The target is a DUF167 domain-containing protein from Chloroflexota. Its site spans several strands, a neighboring helix and a loop near the N-terminus, and the binder is a nanobody.

Target sequence: MSEPRLHNGKKGAALTVRVVPGSEKDGIVAVLKDGTLKVGVQAQGEAVNNALLAFLAELFEVPVTKFEIVAGASGVDKLISVLDVDVQTVQEKVFARLQ

Starting nanobody: QVQLVESGGGLVQAGGSLRLSCAASGRTSSIKAYGWFRQAQGKEREFVATIIVPGGATYYTNSVKGRFTISRDDATNTVYLQMNSLKPEDTAIYYCAAERGGFVESWDDAEEFDYWGQGTQVTVSS

Folding the sequences together gives this model.
């Protein structure tokens, strides 16, 4: 159920995320074997997407306005576009948070 | 090992259309993004379009928005670039590229793409 989106001319990265609503705390749970980033958020229901983006914005130190869920808005498996980041920085911040 | 083979290039008059194909083979299950880049004579290679395998999101450079469409056929593992309303400034060698990835992929940074095809020439005459 994904719909393609266009981000003409802007630099950034695409994140493959599975969110776990109702977690004890917001945090990076794991990088799964298929490459998906598993992220827990305390929020449930309609608040999940906003809580996920807020957590990622804080983690990457990028304003939340640079994020867009481009696929999977209604499910737990999401594709998220982030403007003005590079892949290496995203990877470093994720792995630092895992341990 | 992943191999990418482009086809479909050629000579076309301005305003015309071409469809480029990129057949991907080998260990393609690790590929998370496919892209098209182009290089005009005397210029640096530039991003044209990228499709992200999980979720199917597409990204385009400004100069091709509304004219070019990237798509992918899962069954044949073939990536396409439909180019409409072609202009002389679209003249370039077009390269298919693929990015292995995990949870994060670049859509426009050529240095992040691991595999490259040989290129196919597109020439748009005025």
């Amino acid at each position: 159920m994904s719909e393609p989106r266009l981000h003409n001319g802007k630099k950034g990265a695409a994140l493959t995320v599975r969110v776990v609503p109702g977690s004890e705390k917001d945090g990076i749970v794991a990088v799964l074997k298929d490459g998906t980033l598993k992220v827990g958020v305390q929020a449930q229901g309609e608040a999940v997407n906003n809580a996920l983006l807020a957590f990622l914005a804080e983690l990457f130190e990028v304003p939340v306005t640079k994020f867009e869920i481009v696929a999977g808005a209604s499910g737990v498996d999401k594709l998220i576009s982030v403007l003005d980041v590079d892949v290496q920085t995203v990877q470093e911040k994720v792995f630092a948070r895992l341990q | 090992q992943v191999q990418l083979v482009e086809s479909g290039g050629g000579l076309v008059q301005a305003g015309g259309s071409l469809r480029l194909s990129c057949a991907a083979s080998g260990r393609t299950s690790s590929i998370k993004a496919y892209g098209w880049f182009r290089q005009a004579q005397g210029k640096e290679r530039e991003f044209v379009a990228t499709i992200i395998v999980p979720g199917g999101a597409t990204y385009y450079t400004n100069s091709v928005k509304g004219r070019f469409t990237i798509s992918r056929d899962d069954a044949t593992n073939t990536v396409y670039l439909q180019m409409n309303s072609l202009k002389p400034e679209d003249t370039a060698i077009y390269y298919c590229a693929a990015e292995r990835g995990g949870f994060v992929e670049s859509w426009d940074d050529a240095e992040e793409f691991d595999y490259w095809g040989q290129g196919t020439q597109v020439t748009v005459s005025s």

Numbering runs sequentially along each chain and follows no antibody scheme. All structures and binding changes here come from a model's predictions, and none is measured.

At the start, nanobody CDR3 pairs with a target strand: the backbone of Phe103 hydrogen-bonds to target Thr16 and Gly35, and that of Glu105 to target Ala14. The side chains of Phe103 and Val104 rest against the helix, while CDR2 lies over target Val70, Leu79 and Ser81. Mutations are always in the nanobody, and each mutant is built on and compared with the current lead, initially this starting design.

Mutant 1 combines Ala57 to Gly, Tyr59 to His, Phe103 to Tyr and Ser106 to Tyr, and is predicted to weaken binding sharply. No reliable pose emerges, so only the old contacts offer clues. Phe103 sits among target Val31, Leu37, Val94 and Phe95, where an added hydroxyl may lack a partner. Gly57 also gives up the methyl that touches target Val70.

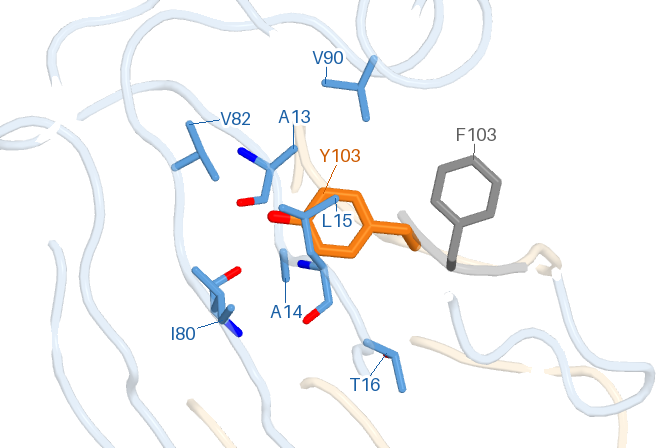
Phe103 to Tyr near target Leu15, Thr16 and Val90, with the old side chain gray, the new one orange and target residues blue. Dashes in these pictures mark polar contacts in a single prediction; only those that persist from model to model count as bonds in the text.

Mutant 2 carries Gly56 to Phe, Thr58 to Lys, Tyr59 to Gln and Glu112 to Asp. The modelled interaction gets much weaker, with no dependable placement of the nanobody. Of the replaced residues, only Tyr59 has substantial contact, lying against target Ser81 and hydrogen-bonding to it. Losing that may matter, though a bulky residue replacing a flexible glycine could also distort CDR2.

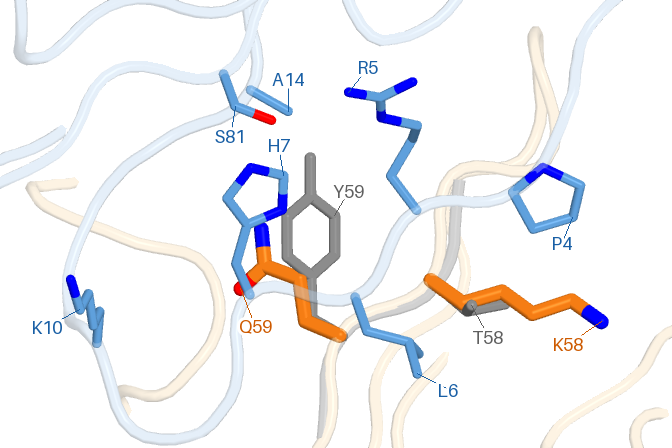
Tyr59 to Gln and Thr58 to Lys, with target Leu6, Ala14 and Ser81.

Mutant 3, Gly55 to Ala with Glu105 to Ile, is predicted to boost binding and becomes the current lead. Ala55 only grazes target Ala71 and Leu79, as glycine does, and Ile105 keeps the backbone bond to target Ala14. Further along CDR3, Trp107 and Asp108 gain hydrogen bonds to the backbone of target Gly12. Isoleucine favors an extended backbone, so it may help the strand pairing lengthen, although the two mutations are not tested separately.

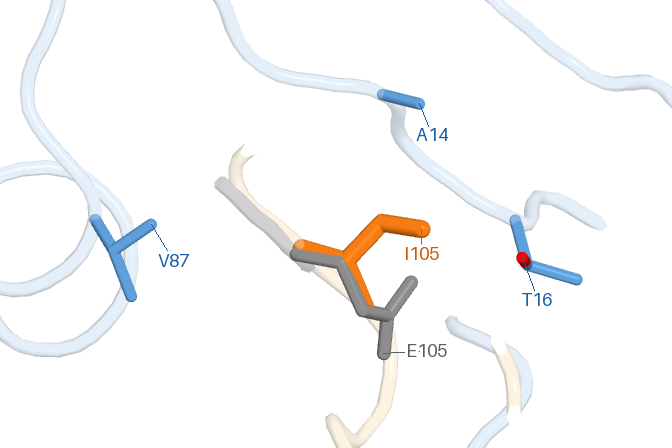
Glu105 to Ile beside target Ala14, Thr16 and Val87.

Ile105 to Phe and Glu112 to Phe make up mutant 4, which is expected to be a far weaker binder. Phe105 adds packing against target Ala14, Thr16 and Leu79, and Phe112 touches target Val87 as the glutamate does. However, the newly gained bonds to target Gly12 disappear, along with the one from Tyr59 to target Ser81. The extra bulk seems to come at the expense of alignment.

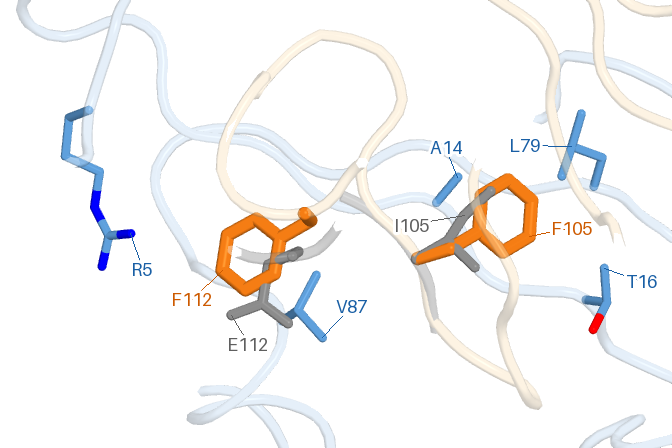
Ile105 to Phe and Glu112 to Phe, with target Ala14, Thr16, Leu79 and Val87.

In mutant 5, the changes are Gly102 to Asn, Val104 to Leu, Ile105 to Leu and Asp108 to Lys. Together they are predicted to diminish binding greatly. Asn102 settles against target Gly35, while Leu104 trades target Gln91 for Ala13. Lys108 loses the bond to target Gly12 and brings a positive charge beside target Lys11, plausibly a poor match. Tyr59 again loses its hydrogen bond to target Ser81.

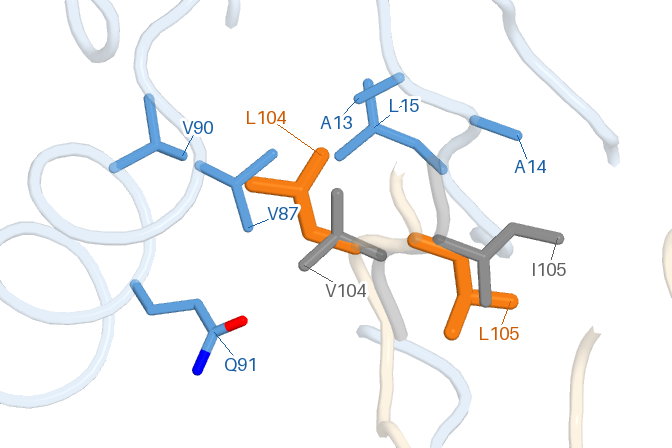
Val104 to Leu and Ile105 to Leu among target Ala13, Ala14, Leu15, Val87 and Gln91.

Mutant 6 pairs Trp107 to Ile with Asp108 to Asn. The modelled interaction gets stronger, making this the current lead. Ile107 gives up the tryptophan's contacts with target Ser81 and Leu83, but reaches target Leu6 and keeps its hold on Gly12 and Ala13. Asn108 hydrogen-bonds to the target backbone at Lys10 as well as Gly12. Unlike aspartate, its amide can donate hydrogen bonds, which probably suits a loop with exposed carbonyls.

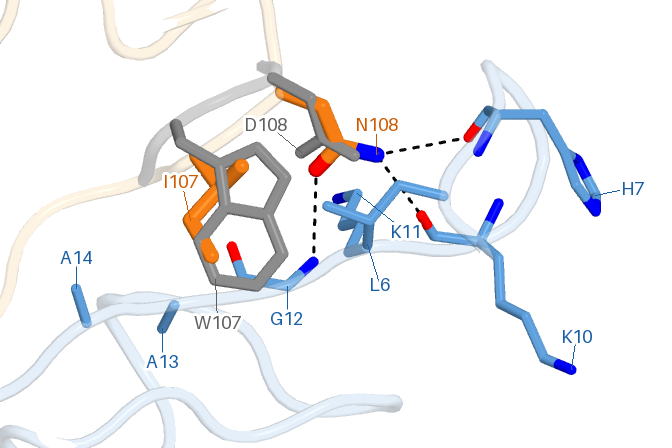
Trp107 to Ile and Asp108 to Asn beside target Leu6, Lys10, Gly12 and Ala13.

For mutant 7, take Lys32 to Phe, Ile52 to Thr, Val104 to Pro and Ile105 to Arg. This set is expected to hurt binding badly, and its pose is uncertain. Val104 normally nestles among target Leu15, Val87, Val90 and Gln91, and a proline there could bend the pairing segment. Thr52 also offers target Leu79 less hydrophobic surface than isoleucine does.

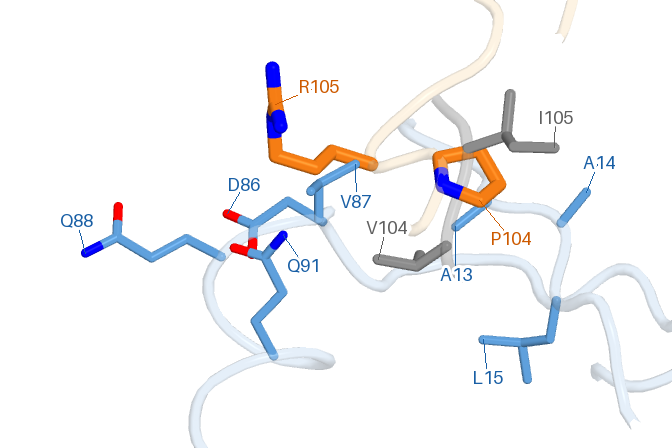
Val104 to Pro and Ile105 to Arg near target Ala14, Leu15, Val87 and Gln91.

Mutant 8, Arg100 to Lys plus Ala110 to Pro, leaves predicted binding essentially unchanged and is not carried forward. Neither CDR3 position makes lasting contact with the target before or after, which fits the outcome.

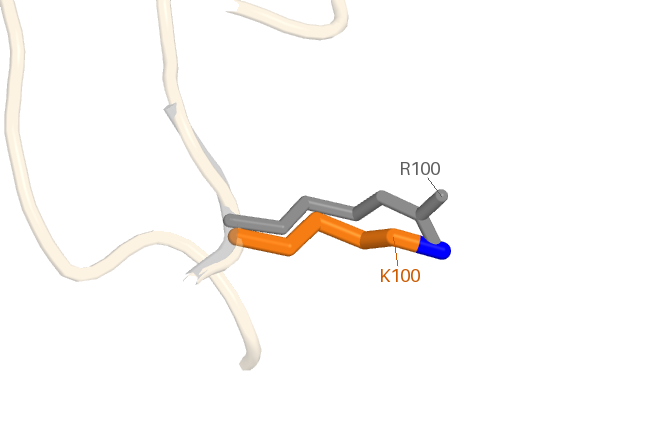
Arg100 to Lys, with no target residue close enough to be drawn.

With Ile105 to Tyr and Ser106 to Leu, mutant 9 is predicted to bind much more weakly. The model cannot place it with confidence. In the current lead, Ile105 pairs with target Ala14, and the small Ser106 just brushes target Gly12 and Val87. Enlarging both may crowd a stretch where the two backbones need to come close.

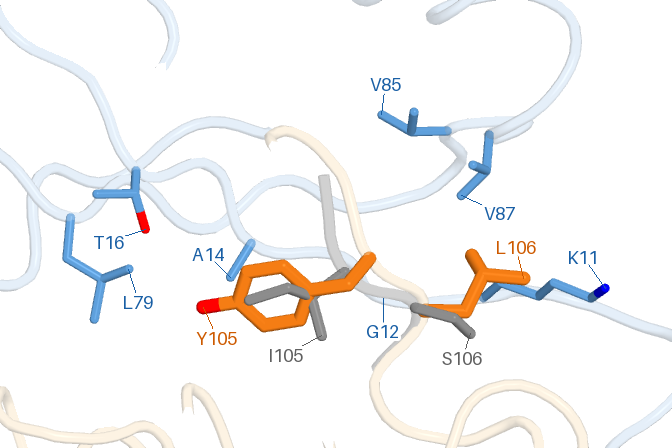
Ile105 to Tyr and Ser106 to Leu, with target Gly12, Ala14, Thr16 and Val87.

Mutant 10 brings Tyr59 to Trp, Phe103 to Met, Ile107 to Phe and Glu112 to Tyr, and is predicted to weaken binding. Met103 retains much of the hydrophobic pocket but loses target Leu37 and the backbone bonds to target Thr16 and Gly35. Trp59 and Phe107 both let go of target Leu6. Tyr112 gains a hydrogen bond to target Asp86, but nanobody Asp109 now lies near that same negative charge, which may offset the gain.

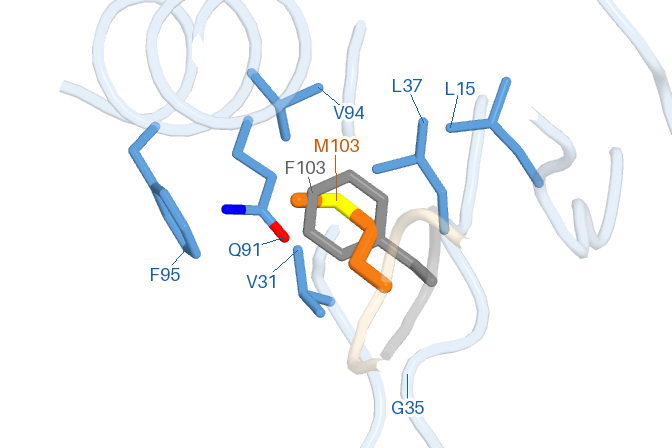
Phe103 to Met among target Val31, Gly35, Leu37, Val94 and Phe95.

Tyr59 to Leu, Val104 to Ile, Ile107 to Leu and Asp109 to Phe give mutant 11. Its modelled interaction is far weaker, with no trustworthy pose. Phe109 cannot keep the aspartate's salt bridge to target Lys11. The changes at 104 and 107 look conservative, but closely fitted positions can be sensitive to one extra methyl or a shifted branch.

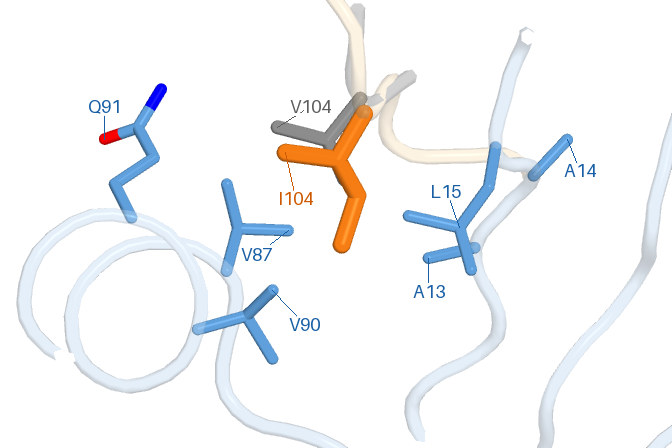
Val104 to Ile beside target Leu15, Val87, Val90 and Gln91.

Mutant 12 has Ile105 to Val and Ile107 to Pro, a pair expected to hurt binding severely. No convincing complex is predicted. Both original residues pair with the target backbone, at Ala14 and Gly12 respectively. Valine is comfortable in a strand, whereas proline lacks a backbone NH and restricts the chain, making Pro107 the likelier cause.

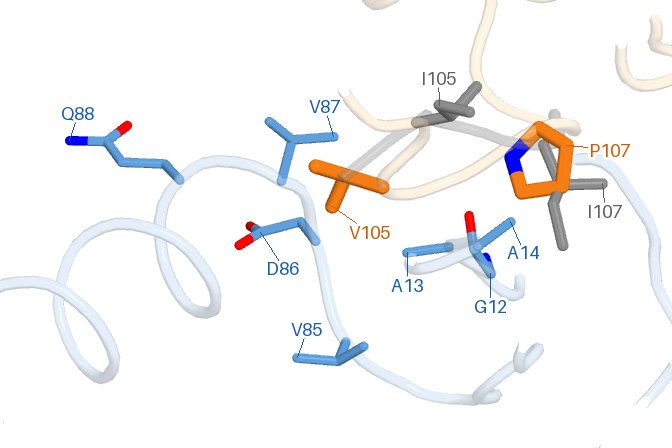
Ile105 to Val and Ile107 to Pro near target Gly12, Ala13 and Ala14.

Mutant 13 consists of Ile105 to Thr, Ile107 to Trp, Asn108 to Glu and Glu112 to Phe. It is expected to be a weaker binder. Thr105 keeps the bond to target Ala14, and Phe112 still touches target Val87. Trp107 returns to target Ser81 and Leu83 but loses Leu6 and the Gly12 pairing, while Glu108 fails to keep the asparagine's hydrogen bonds. Asp109 also stops packing against target Lys11, so a looser grip on this loop is a reasonable explanation.

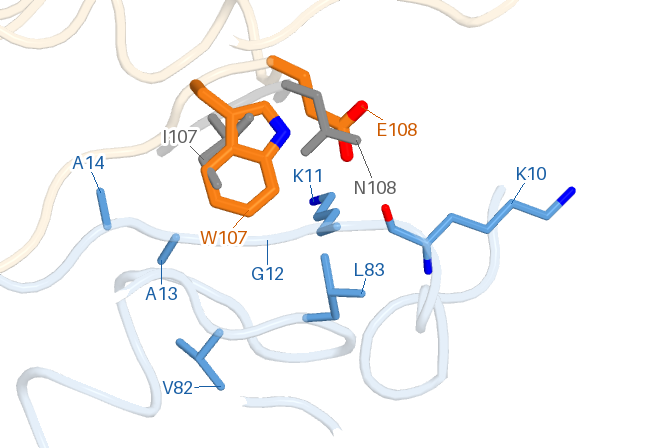
Ile107 to Trp and Asn108 to Glu, with target Lys10, Lys11, Gly12 and Leu83.

Mutant 14 combines Gly56 to Asn, Ala57 to Val, Tyr59 to Lys and Ala110 to Pro. It is predicted to strengthen binding and takes over as the current lead. Val57 rests against target Val70 and Leu79, which alanine only skims. Lys59 leaves target Ser81, stays on Leu6 and forms a salt bridge with Glu68, putting both its hydrocarbon chain and its charge to use. Pro110 now meets target Asn8, while Asn56 makes no consistent contact.

Elsewhere, Phe103 picks up target Leu15 and Ile105 packs against target Ala14, though Ile107 loses target Leu6. Since Pro110 makes no apparent difference in mutant 8, the CDR2 changes are the more likely source of the gain.

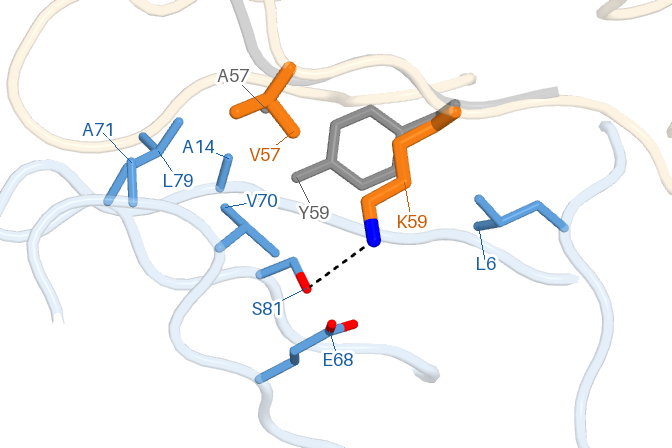
Tyr59 to Lys and Ala57 to Val, with target Leu6, Glu68, Val70 and Leu79.

Gly102 to Trp with Val104 to His, mutant 15, is predicted to diminish binding steeply. Trp102 reaches target Val31, Gln91 and Phe95, and His104 hydrogen-bonds to target Gln91. Yet positions 103 and 104 both lose target Leu15, and the framework loses contacts from Arg45 to target Asn8 and from Asn62 to target Arg5. The larger residues may be levering the nanobody out of its seat.

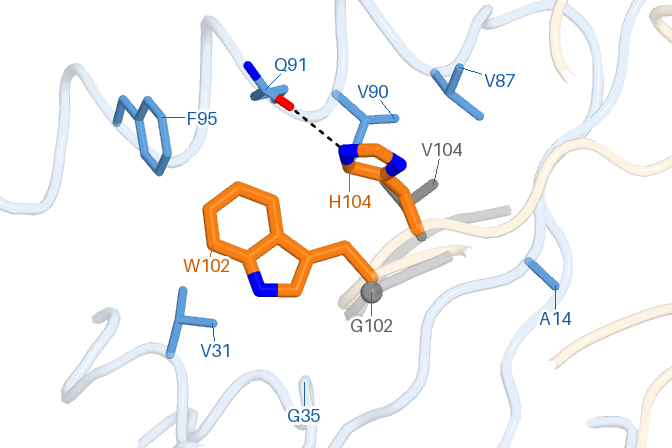
Val104 to His and Gly102 to Trp near target Val31, Val87, Gln91 and Phe95.

Mutant 16 makes the changes Phe103 to Pro and Asn108 to Leu, and the modelled interaction becomes much weaker. The pose is unreliable, but the chemistry suggests problems at both ends of the paired segment. Proline can neither fill the phenylalanine's pocket nor donate a backbone hydrogen bond. Leucine's side chain cannot stand in for Asn108, which bonds to the target backbone at His7, Lys10 and Gly12.

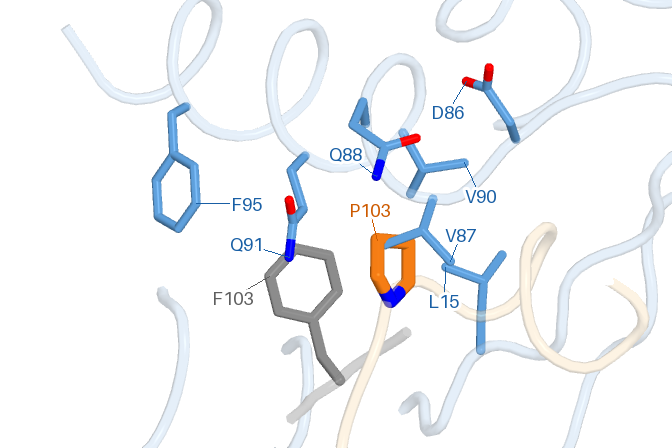
Phe103 to Pro, with target Leu15, Val90, Gln91 and Phe95.

Mutant 17 carries Val57 to Pro, Ile105 to Met, Ile107 to Pro and Glu112 to Gln. It is expected to be a far weaker binder and has no well-defined pose. As in mutant 12, Pro107 probably interrupts pairing with target Gly12. The other mutations could add to the cost by disturbing the contacts of Val57 with target Val70 and Leu79, Ile105 with target Ala14, and Glu112 with target Gln88.

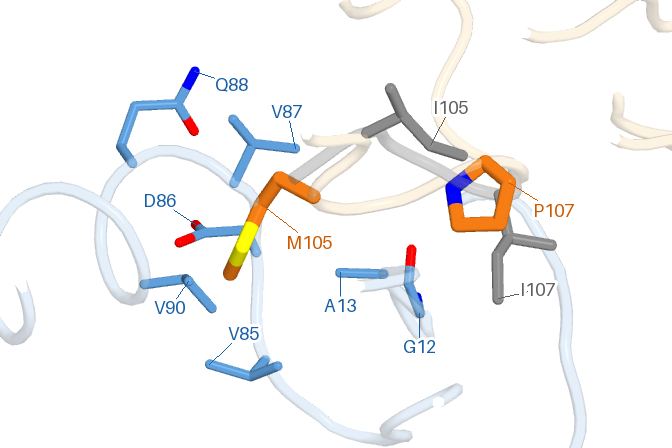
Ile105 to Met and Ile107 to Pro near target Gly12, Ala13 and Val87.

The best design overall is mutant 14, which also inherits the mutations of mutants 3 and 6. It is predicted to bind far more strongly than the starting nanobody, with a confidently modelled interface.

Final nanobody: QVQLVESGGGLVQAGGSLRLSCAASGRTSSIKAYGWFRQAQGKEREFVATIIVPANVTKYTNSVKGRFTISRDDATNTVYLQMNSLKPEDTAIYYCAAERGGFVISINDPEEFDYWGQGTQVTVSS

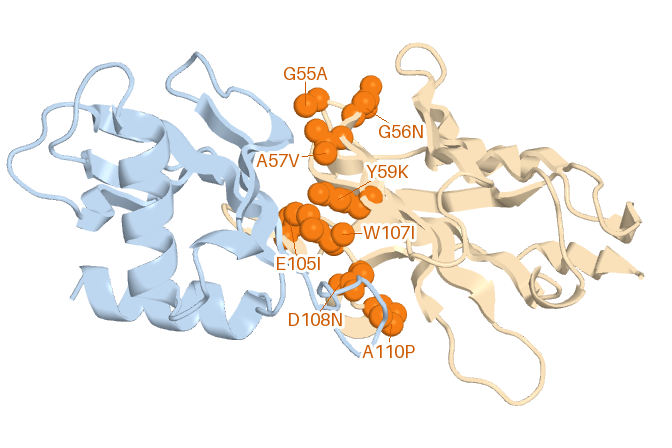
The whole final complex, with the target pale blue, the nanobody pale orange and side chains that differ from the start as orange spheres.

What the predictions favor is an extended CDR3 whose backbone pairs with target Gly12, Ala14 and Thr16. Phe103 fills the hydrophobic pocket around target Leu15, Val31, Leu37, Val94 and Phe95, and the compact Val104 fits against target Val87 and Val90. Isoleucine, branched and suited to strands, is preferred at 105 and 107. The target's N-terminal loop is matched by a hydrogen-bonding amide at 108 and an aspartate at 109 for target Lys11. In CDR2, the favored combination is a modest hydrophobe at 57 over target Val70 and Leu79, with a lysine at 59 reaching target Glu68.

Because the mutations come in groups, these individual preferences remain inferences. The predictions argue against proline at 103, 104 or 107, bulkier residues at 102 and 104 through 106, and extra packing that comes at the cost of hydrogen bonds to the target backbone.